Mutations in an antibody Fv modelled against an antibiotic biosynthesis monooxygenase

The target was an antibiotic biosynthesis monooxygenase from Pseudomonadota, possibly a single domain of it. The site combined a largely hydrophobic helical surface with neighbouring strands. All structures and binding effects described here were predicted by computation, and none was measured.

Target sequence: MIIVAGYLTVDPGQLTTFERAIAEVVDTVRKEDGCLHYSVLAEDRERGRINVTEVWRDQAAVDTHLAQPWIKDLFARVLPLIKSTDAPIYEVVGVRERHG

Starting Fv: VH: QVQLLESGGKLVKPGGSLRLSCAASGFTFSNFLMIWIRQAPGKGLEWISYIRHRDGKKIYADSLMGRFTISRDNAKNSLYLQMNSLRTEDTAVYYCARGLFLYYLETVILFRIDHWGQGTLVTVSS VL: DIVMTQSPLSLPVTPGEPASISCRSSQSSLFFDEYYQLEWYLQKPGQSPQLLIYLAKVRYSGVPDRFSGSGSGTDFTLKISRVEAEDAGVYYCMQFYNNLLTFGGGTKVEIK

Computed backbone of the complex, before any changes:
């Protein structure tokens, strides 16, 4: 299991543009086989800070996601807007059930 | 305001050693890849090395033959270049630069150099 | 080894006229279908380089719209639709491929 968790930053004046681009693909991403969680949402609009959380079942799901034909259009729209990132990838050794 | 300020350039004899520094300010240094690029007098730009921000992985141009070592100190917002066994062809202005290096999952999706320092002159001469 | 070849080596231009600079790579940097990890820089006289274009065709923030990048595969072009006096300097292309950075040899744009 693979988790992306962290932040990216855009110019605050570009935040609405970034959100529109994500909104066009979010439902498609969430329906992909092996997408367990996908959330890319503004945390601090004044600073342009965006929370990123993705959970993928395995590497094969990740590879299939990156091969989607719409990925090129998404990257063309969002890459120019990004100022910085801090969203590492975590390889997960197991999942524990919560108490209750 | 992003600022990169190189220092340490001077006249050195062939076979000598020199350490260059780059002081960074106006951005979160630990979020960016840092780069050394040089320019010999009257010549073009030549990439030397970069160091990645997360894992500290160092990549060097093949032409350096192991003579140079890049390092960074995120607590001091500083980038360094240790140059050994200097040759006359190492005479150049040395630039510190900031790279945006985006991964998405495991794939590098963007690399760009968006800020450069003013440079520091290294002269290697008998 | 990757070789980046720019042409012409020197380009004298009259203010207000268009200019076109070519960059050819010995290796395609195609990435995610149509993305090329190719950048254009301008070094004005006595200054450090500045980024103009990245991903072959995307203008960096604050770069005037008279600058445009195009190309695919191994062949790329930087165009200046109407050259201004402040555009004088040496233009470099740069490619990122297989973790390596390679600069072109430069094209000197001179204002007549």
């Amino acid at each position: 299991m693979i988790i992306v968790a962290g932040y990216l930053t855009v110019d605050p004046g570009q935040l609405t543009t970034f959100e529109r681009a994500i909104a066009e693909v979010v439902d498609t991403v969430r329906k992909e086989d092996g997408c367990l969680h996908y959330s890319v949402l503004a945390e601090d609009r004044e600073r342009g800070r965006i929370n990123v959380t993705e959970v993928w079942r395995d590497q094969a799901a990740v590879d299939t996601h990156l091969a989607q034909p719409w990925i090129k259009d998404l990257f063309a729209r969002v890459l120019p807007l990004i100022k910085s990132t801090d969203a590492p990838i975590y390889e997960v050794v197991g999942v524990r059930e919560r108490h209750g | 305001q992003v600022q990169l300020l190189e220092s340490g350039g001077k006249l050195v004899k062939p076979g000598g050693s020199l350490r260059l520094s780059c002081a960074a300010s106006g951005f979160t240094f630990s979020n960016f890849l840092m780069i050394w690029i040089r320019q010999a007098p009257g010549k073009g730009l030549e990439w030397i090395s970069y160091i990645r921000h997360r894992d500290g992985k160092k990549i060097y141009a093949d032409s350096l033959m192991g003579r140079f070592t890049i390092s960074r100190d995120n607590a001091k917002n500083s980038l360094y270049l240790q140059m050994n066994s200097l040759r006359t062809e190492d005479t150049a202005v040395y630039y510190c630069a900031r790279g945006l290096f985006l991964y998405y999952l495991e794939t590098v999706i963007l690399f760009r150099i968006d800020h450069w320092g003013q440079g520091t002159l290294v002269t290697v001469s008998s | 080894d990757i070789v980046m070849t720019q042409s012409p080596l020197s380009l004298p231009v009259t203010p207000g006229e268009p200019a076109s600079i070519s960059c050819r790579s010995s290796q395609s940097s195609l990435f995610f279908d149509e993305y090329y990890q190719l950048e254009w820089y301008l070094q004005k006289p006595g200054q450090s380089p500045q980024l103009l274009i990245y991903l072959a065709k995307v203008r960096y923030s604050g770069v005037p719209d008279r600058f445009s990048g195009s190309g695919s595969g191994t062949d790329f072009t930087l165009k200046i639709s109407r050259v201004e006096a402040e555009d004088a300097g040496v233009y470099y292309c740069m490619q990122f491929y297989n973790n390596l950075l390679t600069f072109g040899g430069g094209t000197k744009v001179e204002i007549k």

HC and LC denote the antibody's heavy and light chains, each numbered sequentially, and residues without a chain label belong to the target. Initially, CDR-H3 reached across the site, CDR-H1 and CDR-H2 lay by S84 to P88, and the LC covered helical residues from L66 to P80. Each design was built on, and compared with, the best design so far.

HC N31→Y left predicted binding unchanged and was not kept. In CDR-H1, asparagine had grazed S84, T85 and D86, whereas tyrosine rested against D86, an acidic partner with little to offer an aromatic ring.

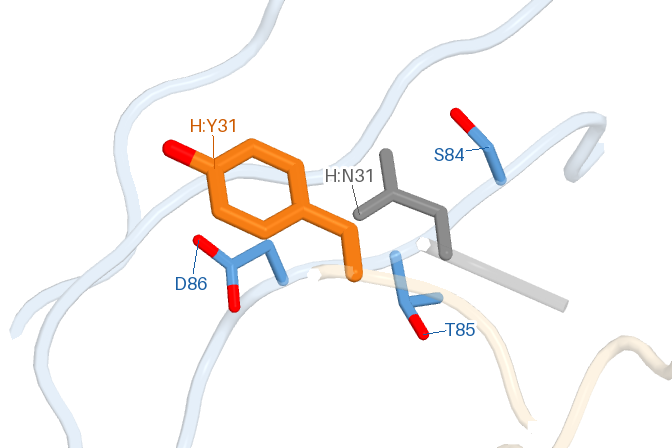
HC N31→Y beside S84, T85 and D86, with the old side chain gray, the new one orange and target residues blue. In every panel, a dashed line is a polar contact in that particular model; only those that persist from model to model count as bonds in the text.

LC F32→R was predicted to be advantageous and was retained. This CDR-L1 phenylalanine had covered L66, I71 and F75. Arginine touched only L66, and the salt bridge from LC D33 to K72 disappeared, so the contacts did not explain the gain.

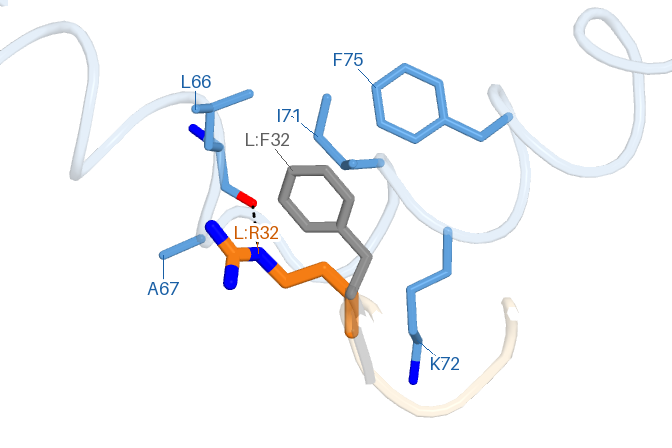
LC F32→R with L66, I71, K72 and F75.

With HC R54→Q, HC L100→V and LC D33→F together, predicted binding was stronger, and all three were carried forward. The glutamine gave up a salt bridge to D86, while the valine settled against K83, which leucine had only brushed. LC F33 covered L66, I71 and F75, where aspartate no longer had a steady contact, and HC H53 gained hydrogen bonds to T85. Refilling the hydrophobic patch plausibly helped, although the mutations were not separated here.

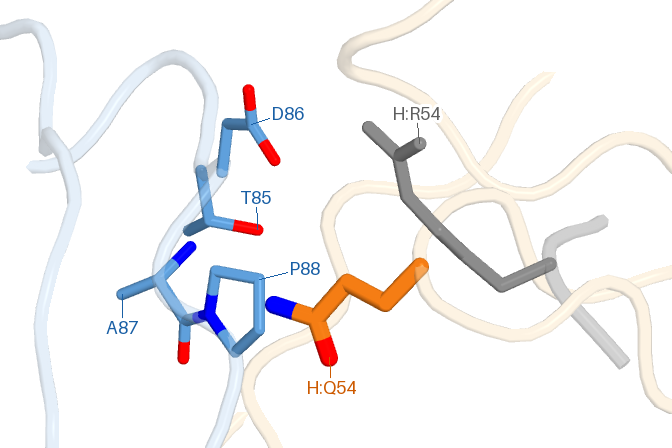
HC R54→Q near T85, D86, A87 and P88.

Combining HC V100→S with LC F33→L was predicted to be severely damaging. No reliable pose emerged, and the pair was discarded. Serine would offer K83 less nonpolar surface, and leucine might cover L66, I71 and F75 less fully than a ring.

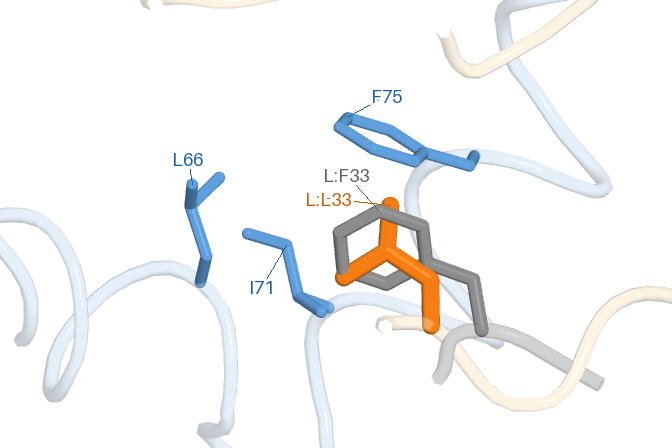
LC F33→L with L66, I71 and F75.

LC V58→N improved predicted binding and was adopted. Both residues lay against P80 from CDR-L2, but LC L55 now also reached P80 and HC V100 reached I82, while HC L110 lost L79. The benefit may have come from this repacking.

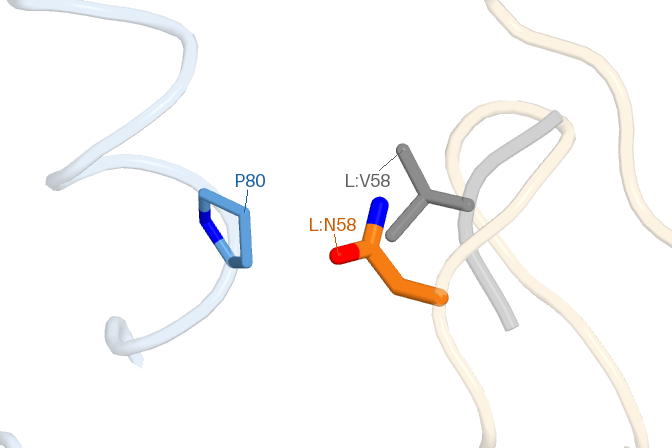
LC V58→N next to P80.

The design with HC L105→I, HC L110→F and LC R32→G greatly underperformed in silico and was dropped. The leucines had packed on V62 and L66, and on I82, respectively, and the arginine on L66. Altered branching, added bulk or a looser loop could each have been responsible, but there was no dependable pose to examine.

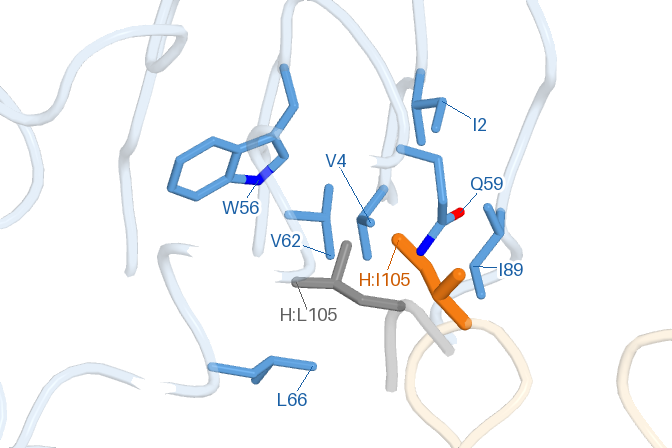
HC L105→I among V4, W56, V62 and L66.

Predicted binding was far weaker with HC Y104→K and HC R112→I, which also gave no reliable pose and were rejected. The tyrosine had hydrogen-bonded to E54 and H65 while packing on L66 and F75, a dual role that lysine would struggle to fill. Isoleucine could not reproduce the arginine's side-chain hydrogen bond to the I82 backbone.

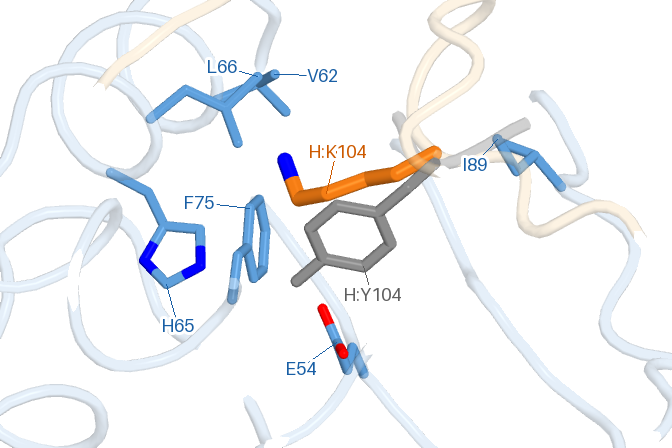
HC Y104→K, laid onto the earlier design's pose, with E54, H65, L66 and F75.

HC V100→L, restoring the original residue, was predicted to destabilize the complex strongly, so valine stayed. Leucine added S84 to the contacts with I82 and K83, but HC H53 lost its hydrogen bonds to T85 and HC F32 lost K83. The longer side chain may have nudged its neighbours off the strand.

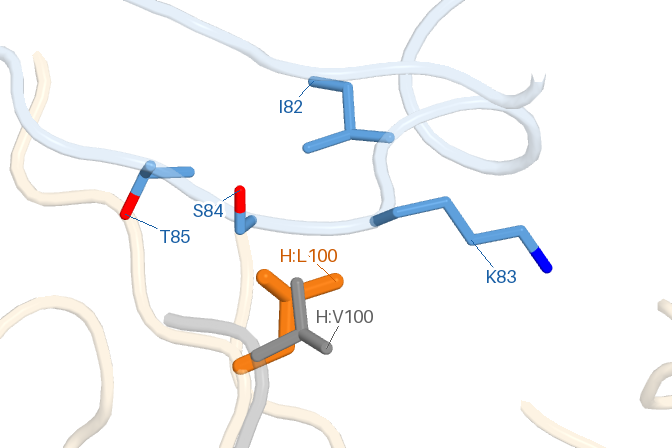
HC V100→L against I82, K83, S84 and T85.

HC N31→G, HC I109→F and LC L55→Y sharply reduced predicted binding and were not kept. Glycine largely gave up T85, phenylalanine added L66 to F75 and L79, and tyrosine held L79 but lost P80. The hydrogen bonds from HC Y104 to H65 and HC E106 to Q59 also vanished, suggesting that the added bulk disturbed CDR-H3.

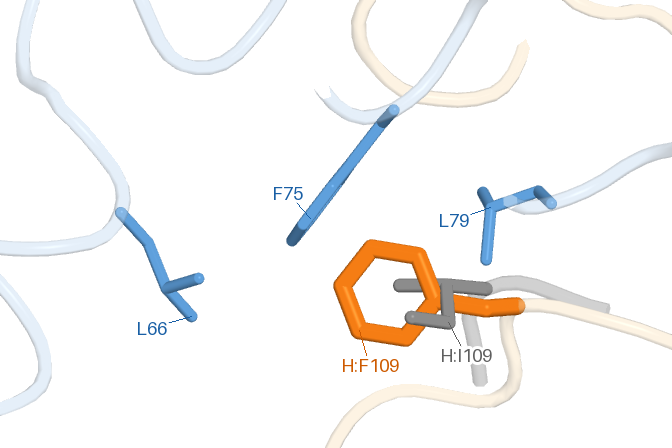
HC I109→F with L66, F75 and L79.

The pair HC L102→F and HC I109→L outperformed the best design so far in silico and replaced it. Phenylalanine kept L8 and T85 and added L79 and I82, apparently filling the hydrophobic space between helix and strand. Leucine preserved the contacts with F75 and L79, and HC L110 regained L79.

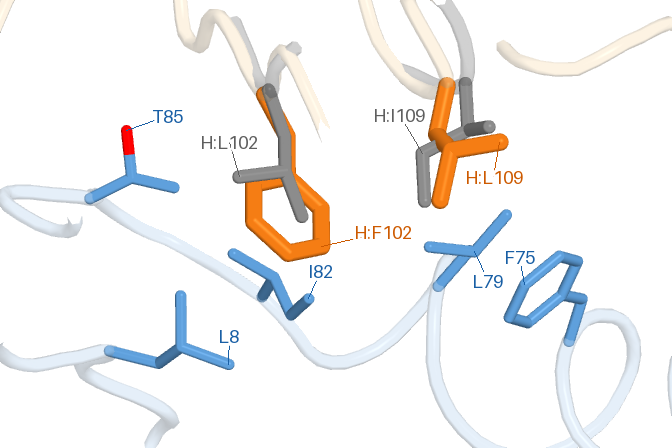
HC L102→F and HC I109→L with L8, F75, L79, I82 and T85.

Together, HC F32→V, HC H53→D and HC L110→I were predicted to be highly damaging and were discarded. Valine lost S84, aspartate failed to keep the histidine's hydrogen bonds to T85, and isoleucine held L79 but not I82. Each thus loosened contact with the stretch from I82 to T85.

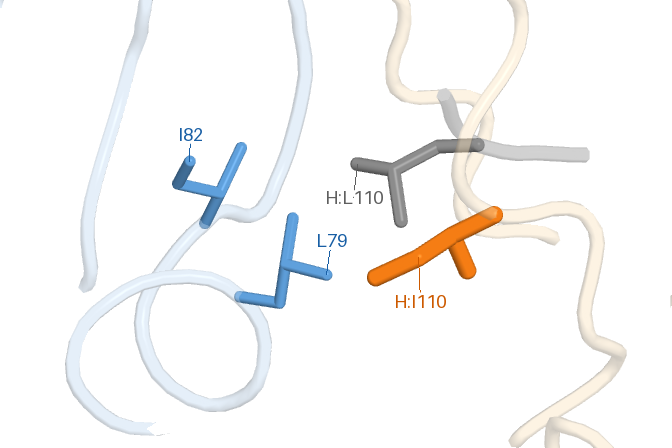
HC L110→I beside L79 and I82.

HC F32→I with LC Y35→S made predicted binding much weaker, and neither was retained. Isoleucine did not reach S84 as the ring had, and serine only grazed L79, where tyrosine had packed. HC H53 also lost a hydrogen bond to T85, and LC F33 lost L66.

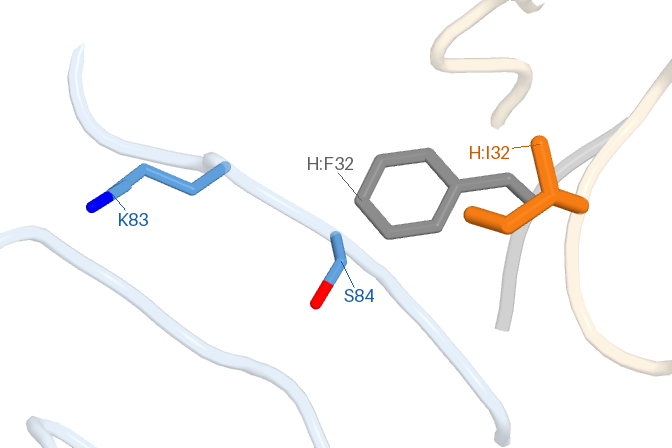
HC F32→I near K83 and S84.

LC E34→D was predicted to be tolerated, without a gain, so glutamate remained. Both acids formed a salt bridge with K72, suggesting that either length could serve.

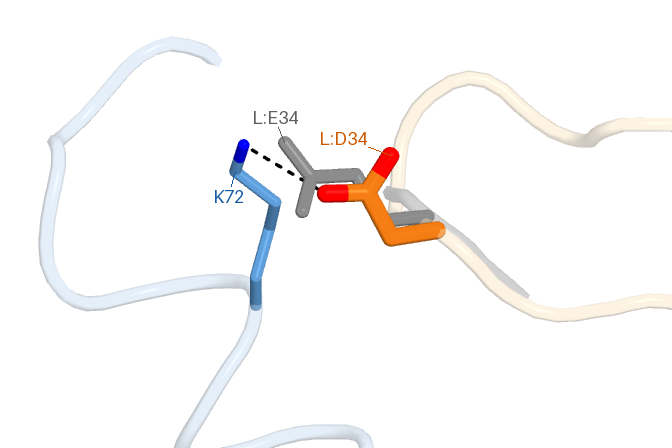
LC E34→D with K72.

HC G99→A and LC Y35→V were jointly predicted to stabilize the complex and were carried forward. The compact valine contacted F75 as well as L79, extending the tyrosine's hydrophobic coverage. Neither glycine nor alanine steadily touched the target, so any contribution there was probably through the conformation of CDR-H3.

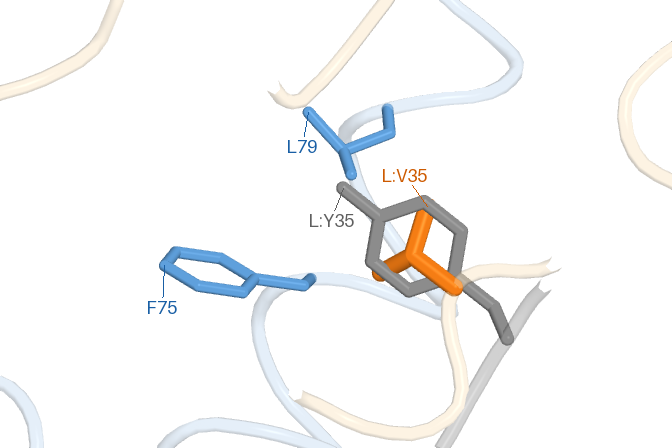
LC Y35→V against F75 and L79.

Predicted binding was reduced by HC Q54→A with HC L110→V, and the pair was set aside. The glutamine had made only glancing contacts from T85 to P88, and alanine merely brushed P88. Valine kept L79 but, like isoleucine earlier, lost I82.

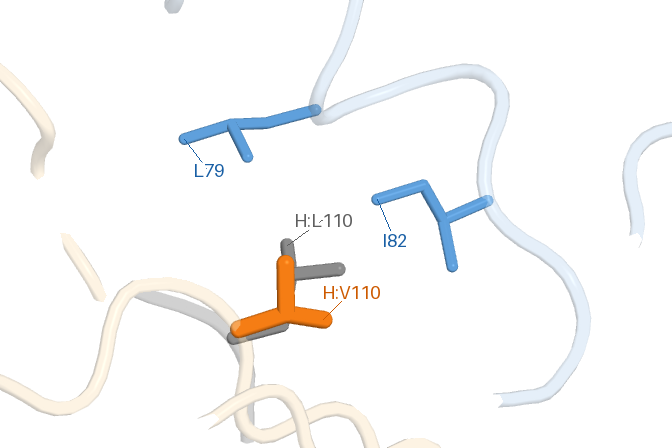
HC L110→V with L79 and I82.

HC F32→E underperformed in silico and was rejected. Glutamate scarcely reached S84, and HC H53 again lost its hydrogen bonds to T85. Alongside the valine and isoleucine variants, this suggested that the ring both covered S84 and helped position the histidine.

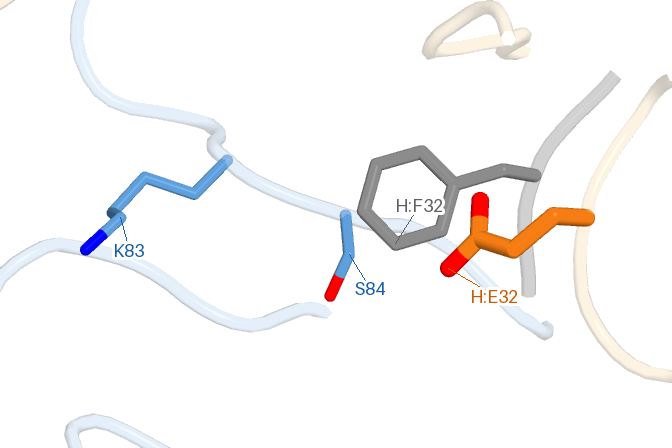
HC F32→E near K83 and S84.

HC Q54→G left predicted binding essentially unchanged, and glutamine was kept. Its light contacts from T85 to P88 disappeared without evident cost, which pointed to HC L110→V as the likelier liability in the earlier pair.

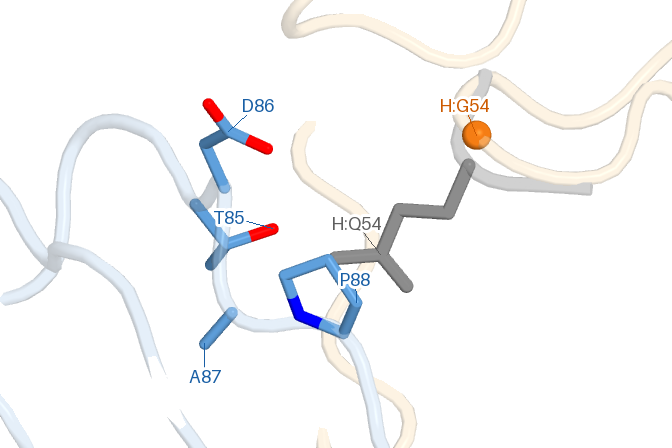
HC Q54→G near T85, D86, A87 and P88.

The best design overall carried HC R54→Q, G99→A, L100→V, L102→F and I109→L, with LC F32→R, D33→F, Y35→V and V58→N. Its predicted binding was far stronger than that of the starting Fv, and its interface was modelled with confidence.

Final Fv: VH: QVQLLESGGKLVKPGGSLRLSCAASGFTFSNFLMIWIRQAPGKGLEWISYIRHQDGKKIYADSLMGRFTISRDNAKNSLYLQMNSLRTEDTAVYYCARAVFFYYLETVLLFRIDHWGQGTLVTVSS VL: DIVMTQSPLSLPVTPGEPASISCRSSQSSLFRFEVYQLEWYLQKPGQSPQLLIYLAKNRYSGVPDRFSGSGSGTDFTLKISRVEAEDAGVYYCMQFYNNLLTFGGGTKVEIK

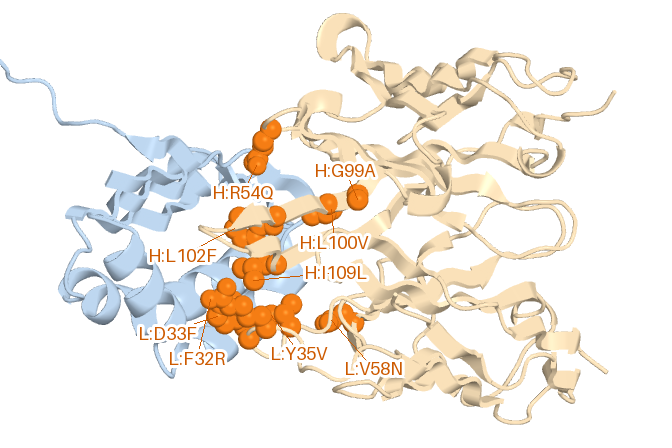
The final complex, with the target pale blue, the Fv pale orange and side chains differing from the start as orange spheres.

The predictions favored close hydrophobic coverage of the target's helical surface. This meant rings at HC 102 and LC 33, leucines at HC 105, 109 and 110, and valine at LC 35, with LC Y54, L55 and N58 around P80. Several of these preferences rested on combined mutations. The modelled polar anchors were HC Y104 to E54 and H65, HC R112 to the L79 and I82 backbones, and an acid at LC 34 facing K72. Along the strand, the predictions favored phenylalanine at HC 32, a compact valine at HC 100 and histidine at HC 53 bonded to T85, while HC 54 needed little. They disfavored a longer side chain at HC 100, loss of the HC 32 ring, combinations replacing HC L110, and extra contacts gained at the expense of the hydrogen bonds to T85 or H65.